Nanobody design against the Tepidicaulis UPF0235 protein M2A_0704

The site on M2A_0704, a UPF0235 protein from Tepidicaulis, poses a problem of mixed chemistry. Its strands and loops place nonpolar side chains among charged and polar groups, so a binder must cover the former while compensating the latter for any water it displaces. All structures and outcomes described here are computed predictions, untested by experiment.

The target sequence is: MSGGPEKAGEKGAGLRSHPEGLALTLKVVPGAKASRIDGWEEDADGSPLLRLRVSAAPEKGKANGAVLKLLAKSLGLPAGRLRVLSGQTGRTKVVLIEDAQRQEGGALTARLEAAARKK

The starting nanobody is: QVQLQESGGGLVQAGGSLRLSCAASGISISDRALAWYRQTPGKQRERIAIIDAVDITSYVDSVKGRFTISRDDAKNTMYLQMNSLIPEDTAVYYCNLIYFNGRKGESFWGRGTQVTVSS

Structure prediction before any mutation:
């Protein structure tokens, strides 16, 4: 057995291991009427993406702040635990949940899924 | 090979200022998250400032308002401006580049630079 949680094909596979915590890839829709987590989907190569929308305008500073605020609220974590690792351009961003332990991945995934079910 | 090298440390009197630099080679800092950590003997490294891939910054409360993280992507260098220094700021300061390529997370570290604040 590989021994690693959060690998592709496992429950909670959207949260990936990083030396500094757990990482996930977001697909961001700016300029929406309301901010919300839409849910998990896959990119073209089968890698998991968390789709979310924010009401902030597409200007970089506004959309990025809104994305982190929404994600932090949905995870139940302080926004300071979140760090954008890449995604200067485009709608795809890689975000690190800092200091998140491997065993937390299931609970964090469940929070994101619960957030996606809310209206 | 990836190398991060800190400079600008030294001895300074309380109330003084220093500017630390972290020069990167073997990797571009553009579209990547960067951080400063510090460590006193016998304690875990503490992240004190971050600047993410989209230039959102955050600081721990103990340095907020006194320290400013910045980056110059053209020079492949990040900085930490440290003002109003107090003896409690005495530590080895490390720069950190946080990387995730969609599959593998890595964290690159400098060797550190000593800052000593005398009363």
């Amino acid at each position: 057995m590989s021994g690693g949680p959060e690998k592709a094909g496992e429950k909670g596979a959207g949260l990936r291991s990083h030396p500094e915590g757990l990482a996930l890839t977001l697909k961001v829709v700016p300029g929406a009427k309301a901010s919300r987590i839409d849910g998990w989907e896959e990119d073209a190569d089968g890698s998991p993406l968390l789709r979310l929308r924010v009401s902030a305008a597409p200007e970089k500073g506004k959309a990025n702040g809104a994305v982190l605020k929404l994600l932090a609220k949905s995870l139940g974590l302080p926004a300071g635990r979140l760090r954008v690792l890449s995604g200067q351009t485009g709608r795809t961003k890689v975000v690190l949940i800092e200091d998140a332990q491997r065993q937390e991945g299931g609970a964090l995934t469940a929070r994101l899924e619960a957030a996606a079910r809310k209206k | 090979q990836v190398q991060l090298q800190e400079s600008g440390g030294g001895l300074v009197q309380a109330g003084g200022s220093l500017r630390l630099s972290c020069a990167a080679s073997g990797i571009s800092i553009s579209d990547r998250a960067l951080a400063w950590y510090r460590q006193t003997p016998g304690k875990q490294r503490e992240r004190i400032a971050i600047i993410d891939a989209v230039d959102i910054t955050s600081y721990v409360d103990s340095v907020k308002g006194r320290f400013t993280i910045s980056r110059d992507d053209a020079k492949n260098t990040m900085y930490l401006q440290m003002n109003s220094l107090i003896p409690e700021d005495t530590a080895v300061y490390y720069c950190n580049l946080i990387y995730f390529n969609g599959r593998k997370g890595e964290s690159f570290w400098g060797r550190g630079t000593q800052v000593t604040v005398s009363s």

Numbering runs sequentially along each chain and follows no antibody scheme. At the start, the binder's CDR2 loop hydrogen-bonds to the backbone of target Val84 through Asp52 and Ala53, while Asp31 in CDR1 bonds to the backbone of target Gly87 and Gln88. CDR3 lies against the target loop running from Arg16 to Glu20, and framework Arg47 forms a salt bridge with target Glu98. Each mutant is built from, and compared with, the best design so far, called the template.

Phe100Asp, in CDR3, has a positive predicted effect. The phenylalanine rests against target Arg16, His18, Ala23 and Val94. The aspartate still touches His18 and Val94 and forms a salt bridge with Arg16, which suggests that pairing this charge is worth more here than the ring's broader coverage. Asp100 enters the template.

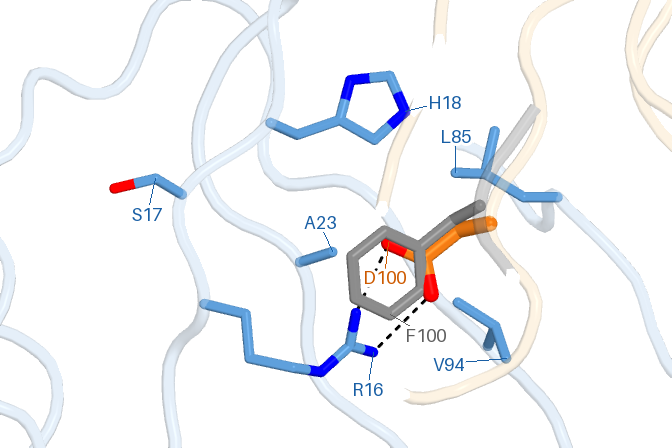
Phe100Asp is shown with the old side chain in gray, the new one in orange and target residues, including Arg16, His18, Ala23 and Val94, in blue. Dashes in these pictures mark polar contacts in a single prediction; the discussion ignores those that don't recur across predictions.

Asp52Met in CDR2 together with Lys104Tyr in CDR3 is strongly disfavored by the calculation. In the template, Asp52 hydrogen-bonds to the backbone of target Val84, whereas Lys104 only grazes target Arg16. The mutant cannot be placed reliably on the target. Methionine's inability to make that bond is a plausible cause, though the two mutations are not separated, and neither is kept.

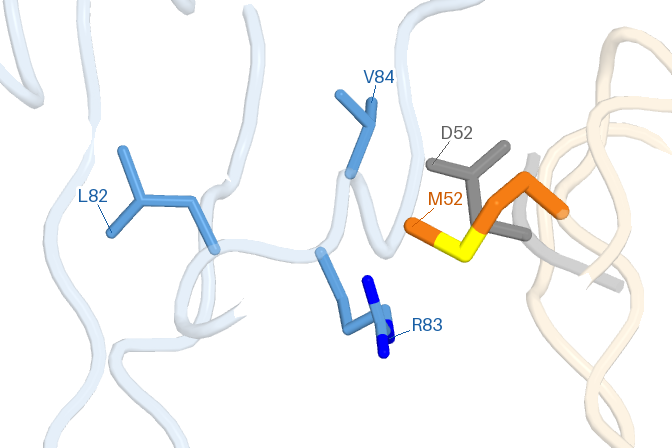
Asp52Met is overlaid on the template's pose beside target Leu82, Arg83 and Val84.

For Ser30Phe in CDR1 with Gly105Phe in CDR3, the predicted effect is positive. Ser30 has no steady partner, while Phe30 leans on target Gln88. Gly105 only skims target His18 and Pro19, but Phe105 covers Arg16, His18, Ala23, Leu85 and Val94, largely the patch that the binder's Phe100 once occupied. Binder Ala33 also gains a backbone hydrogen bond with target Leu85, while binder Tyr99 loses one to target His18. CDR3 now supplies both a ring and a charge partner, a likely benefit, although Phe30 may share the credit. Both mutations are carried forward.

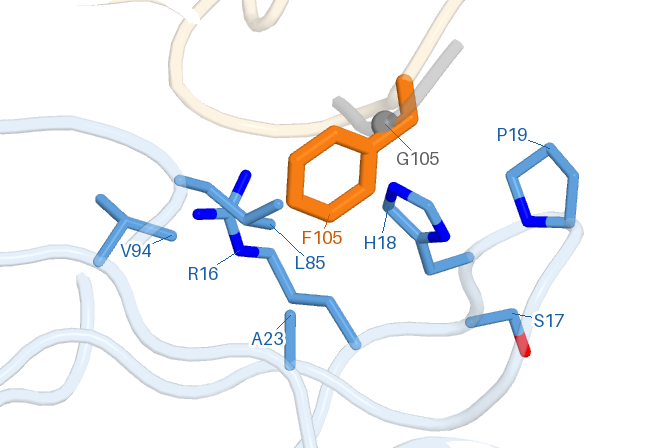
Gly105Phe is shown with target Arg16, His18, Ala23, Leu85 and Val94.

Asp52Thr, made alone, has a large negative predicted effect. The aspartate sits against target Val84 and bonds to its backbone, and with threonine there is no dependable model of the complex. A shorter, branched, neutral side chain probably cannot reproduce the carboxylate's hydrogen bond, a reading that also fits the methionine mutant. Asp52 stays.

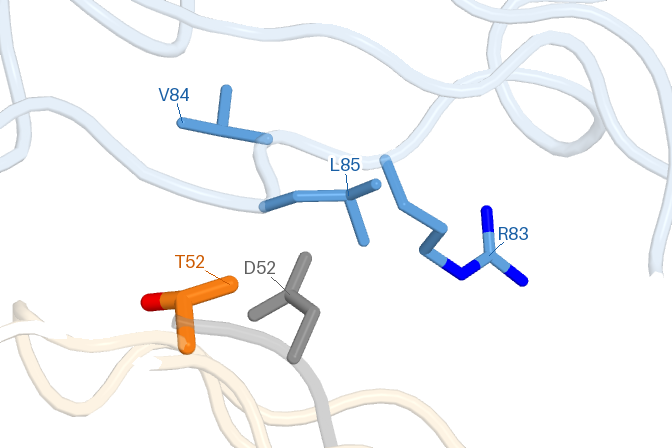
Asp52Thr appears beside target Arg83, Val84 and Leu85.

Ile50Thr in CDR2, combined with Phe105Asp, is heavily disfavored. Ile50 lies at the fringe of target Arg83 and Glu98, while Phe105 covers the patch around target Ala23, Leu85 and Val94. The mutant's placement is too uncertain for its contacts to be read. Putting a charge on those nonpolar side chains is the likelier problem, but Thr50 may contribute, and the template is unchanged.

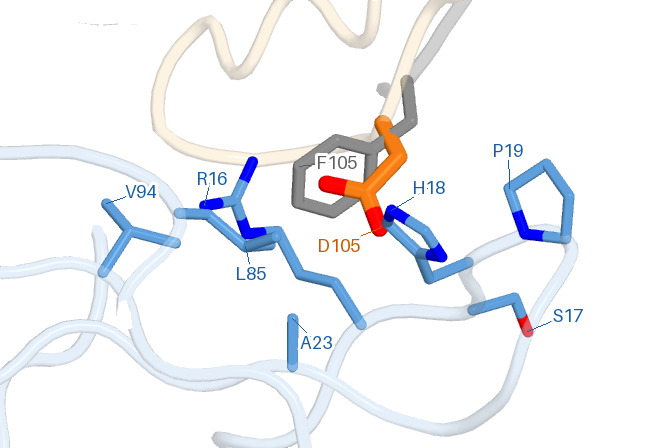
Phe105Asp is overlaid on the template's pose near target His18, Ala23, Leu85 and Val94.

Ser58Asn, in CDR2, is essentially neutral in the calculation. The serine hydrogen-bonds to target Arg83, and the asparagine simply rests against it. That particular bond appears dispensable, but the exchange offers no gain and Ser58 remains.

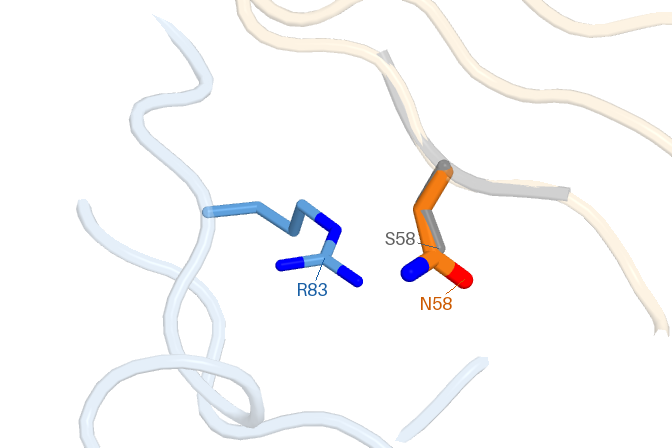
Ser58Asn is shown next to target Arg83.

Ile50Val leaves the prediction about where it is. Isoleucine only brushes target Arg83 and Glu98, while the smaller valine settles against Arg83. Either branched nonpolar residue seems acceptable, and the template keeps Ile50.

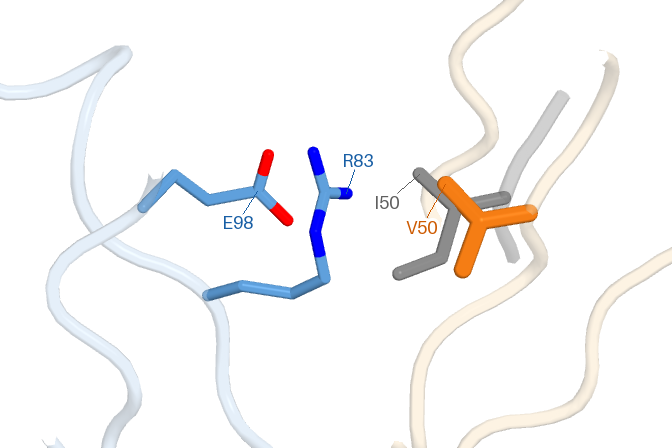
Ile50Val is drawn with target Arg83 and Glu98.

Val54Ile with Ile56Asn, both in CDR2, is favored by the calculation. Val54 contacts target Val84 and Gln88, and isoleucine, one carbon larger, also reaches Asn64 on a target helix. Ile56 has no consistent contact, and Asn56 just grazes target Leu68. Elsewhere, binder Arg47 comes against target Glu20 and is no longer close to the like charge of target Arg83. Fuller packing and reduced repulsion may both help, though neither mutation is tested alone. Both join the template.

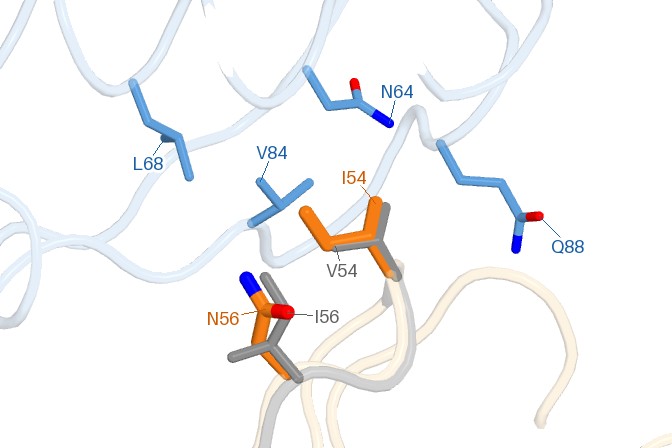
Val54Ile and Ile56Asn are shown with target Asn64, Leu68, Val84 and Gln88.

Arg103His plus Phe105Gly, in CDR3, gives a negative predicted effect. Arg103 scarcely meets target Arg16, whereas His103 hydrogen-bonds to target Ser47. Glycine, however, trades the ring's broad packing for glancing contact with target His18 and Pro19, and the backbone bond between binder Ala33 and target Leu85 disappears. The new hydrogen bond apparently cannot make up for an uncovered patch, and the pair is dropped.

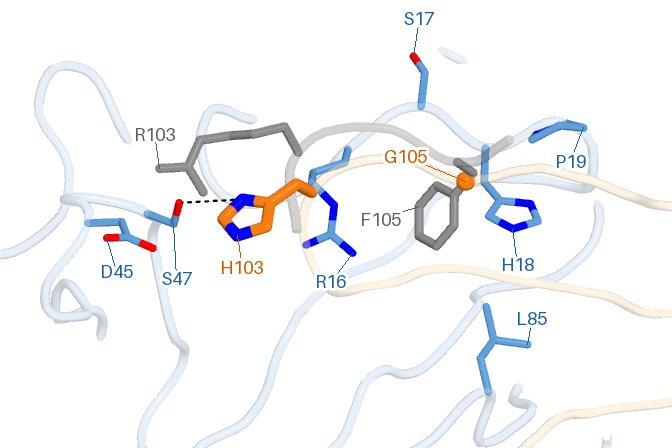
Phe105Gly and Arg103His appear with target Arg16, His18, Pro19, Ser47 and Leu85.

Asp31Gly in CDR1 with Gly102Thr in CDR3 is disfavored by a wide margin. Asp31 lies against target Ser86 and Gly87 and bonds to the backbone of Gly87 and Gln88, while glycine keeps only faint contact there. Gly102 hardly engages the target, and Thr102 gains a hydrogen bond to target Asp43. Losing the aspartate's hold on the loop probably dominates, although a cost from threonine cannot be excluded. Neither is retained.

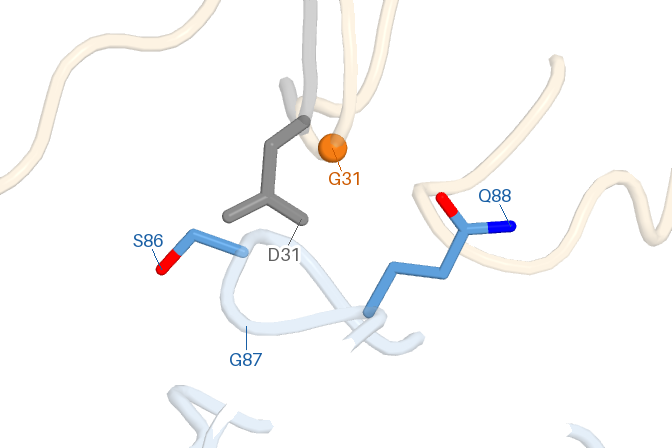
Asp31Gly is shown beside target Ser86, Gly87 and Gln88.

With Asp31Asn alone, the predicted effect is negative. Asparagine preserves the packing and the hydrogen bonds to the backbone of target Gly87 and Gln88, and the only loss is a bond from the backbone of binder Ala53 to target Gln88. The contacts at position 31 do not explain the result, though a charged carboxylate may accept backbone hydrogen bonds better than an amide does. The template keeps Asp31.

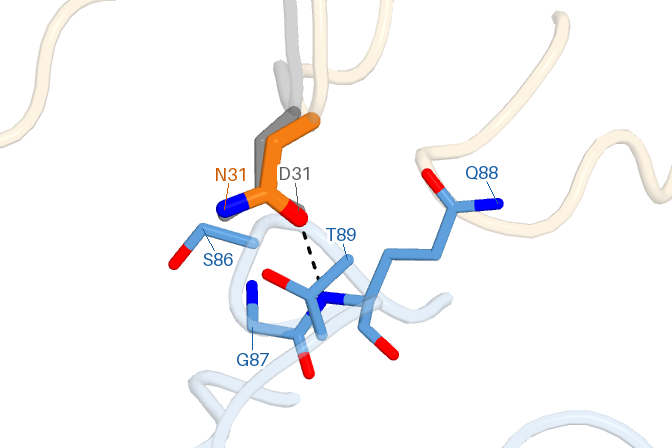
Asp31Asn is drawn with target Ser86, Gly87, Gln88 and Thr89.

Phe30Tyr with Asn56Leu is neither favored nor disfavored. Where Phe30 rests on target Gln88, tyrosine only skims Gln88 and Thr89. Leu56, like the asparagine, hardly reaches target Leu68. Both positions look tolerant of these exchanges, unless opposing effects cancel, and the template stands.

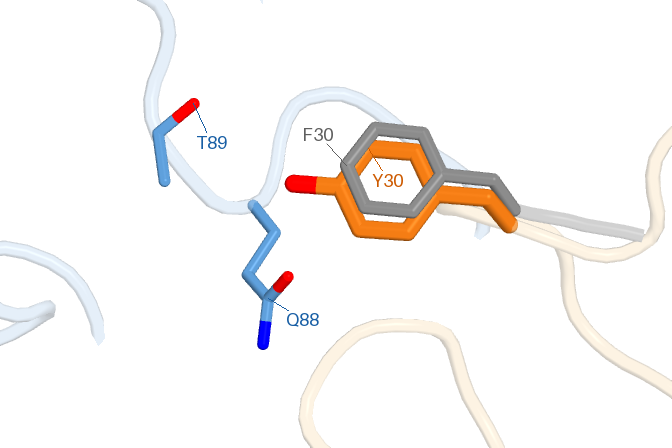
Phe30Tyr appears near target Gln88 and Thr89.

Phe30Asp and Asp31His, adjacent in CDR1, are together disfavored by the calculation. Asp30 loses the ring's contact with target Gln88, and His31 brushes target Leu85, Ser86 and Gly87 without making the aspartate's hydrogen bonds. An acid one position earlier does not seem to substitute for Asp31, and the mutant is set aside.

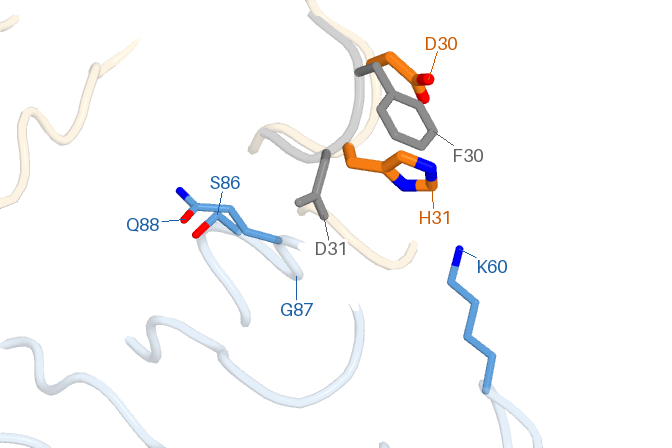
Asp31His and Phe30Asp are shown with target Lys60, Ser86, Gly87 and Gln88.

Gly102Tyr with Phe105Pro has a strongly negative predicted effect. Tyrosine replaces the glycine's marginal contacts by packing against target Thr25, Thr92 and Val94. Proline meets only target His18 and Pro19, giving up most of the surface under Phe105. That loss, perhaps compounded by a more constrained CDR3 backbone, seems to outweigh the added packing. Neither mutation is adopted.

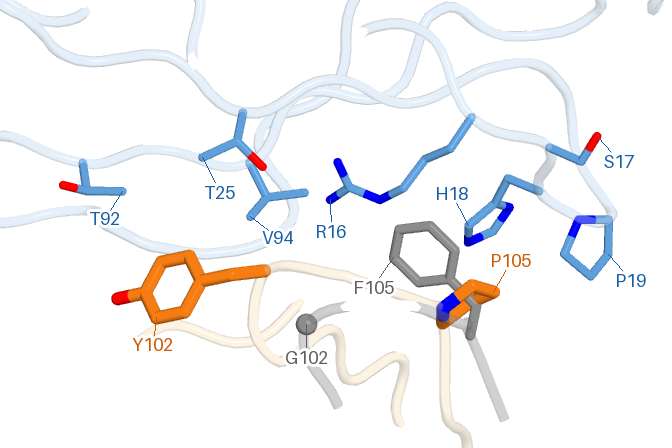
Phe105Pro and Gly102Tyr are drawn with target His18, Pro19, Thr25, Thr92 and Val94.

Asp31Ser combined with Ile54Asn is sharply disfavored. It removes the carboxylate that bonds to target Gly87 and Gln88, along with the nonpolar side chain lying against target Asn64, Val84 and Gln88. No trustworthy arrangement of the complex emerges. Either loss could be responsible, and the template retains both residues.

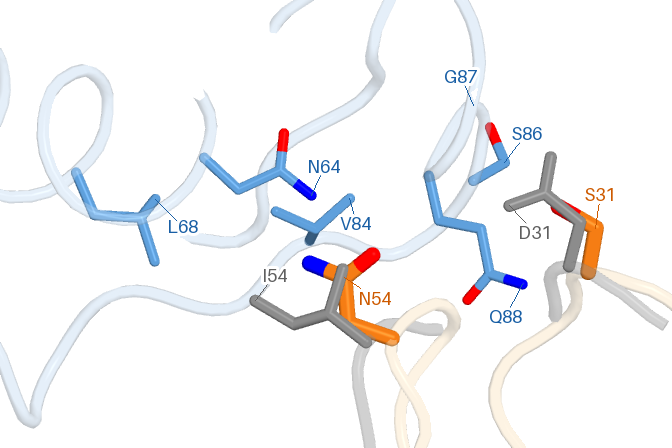
Ile54Asn and Asp31Ser appear with target Asn64, Val84, Gly87 and Gln88.

For Asp100Ser, the predicted effect is large and negative. The salt bridge to target Arg16 gives way to slight contact with target Ser86 and Val94. Binder Ile98 also loses its packing against target His18 and Pro19, and binder Phe105 no longer touches target Ser17. Since aspartate outperforms both phenylalanine and serine, its charge is probably what matters, and it may help seat the neighboring CDR3 residues. Asp100 stays.

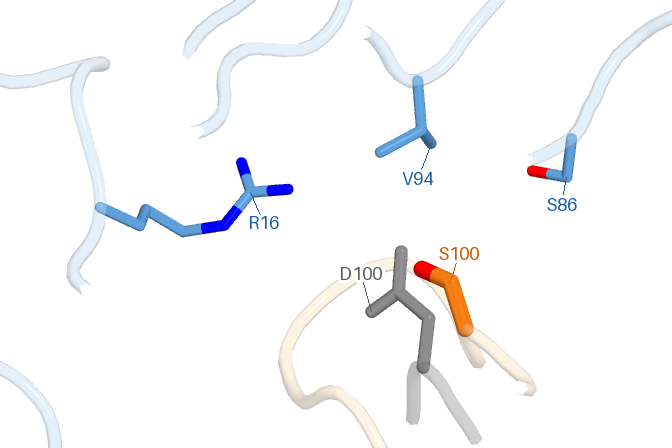
Asp100Ser is shown with target Arg16, Ser86 and Val94.

The best design carries Ser30Phe, Val54Ile, Ile56Asn, Phe100Asp and Gly105Phe. The calculation strongly favors it over the starting nanobody and models its interface with confidence.

Its sequence is: QVQLQESGGGLVQAGGSLRLSCAASGISIFDRALAWYRQTPGKQRERIAIIDAIDNTSYVDSVKGRFTISRDDAKNTMYLQMNSLIPEDTAVYYCNLIYDNGRKFESFWGRGTQVTVSS

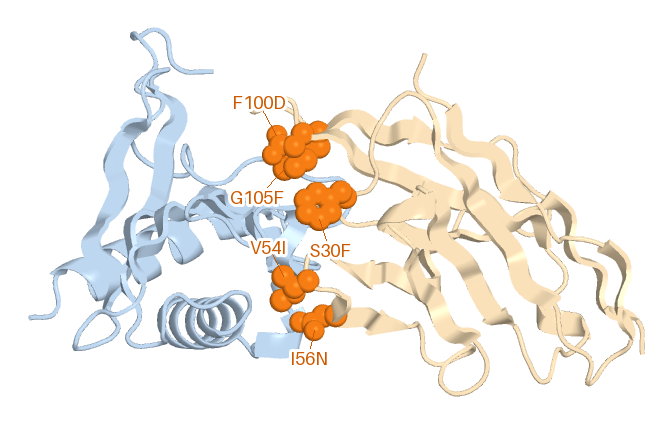
The whole final complex is shown with the target in pale blue, the binder in pale orange and the side chains that differ from the start as orange spheres.

The predictions favor a binder that satisfies the target's backbone from Val84 to Gln88, using aspartates at binder positions 31 and 52 and the main chain of Ala33 and Ala53. In CDR3 they favor an aspartate at 100 to pair with target Arg16, and a phenylalanine at 105 to cover target His18, Ala23, Leu85 and Val94. A branched nonpolar residue at binder position 54 and an aromatic one at 30 also appear suitable, although the evidence for these, as for 105, comes from paired mutations. Binder positions 50, 56 and 58 allow some variation. The changes to avoid are replacing any of the three aspartates, even with a similar neutral residue, and giving up the ring at 105, since new contacts from 102 or 103 do not rescue the modelled designs that lack it.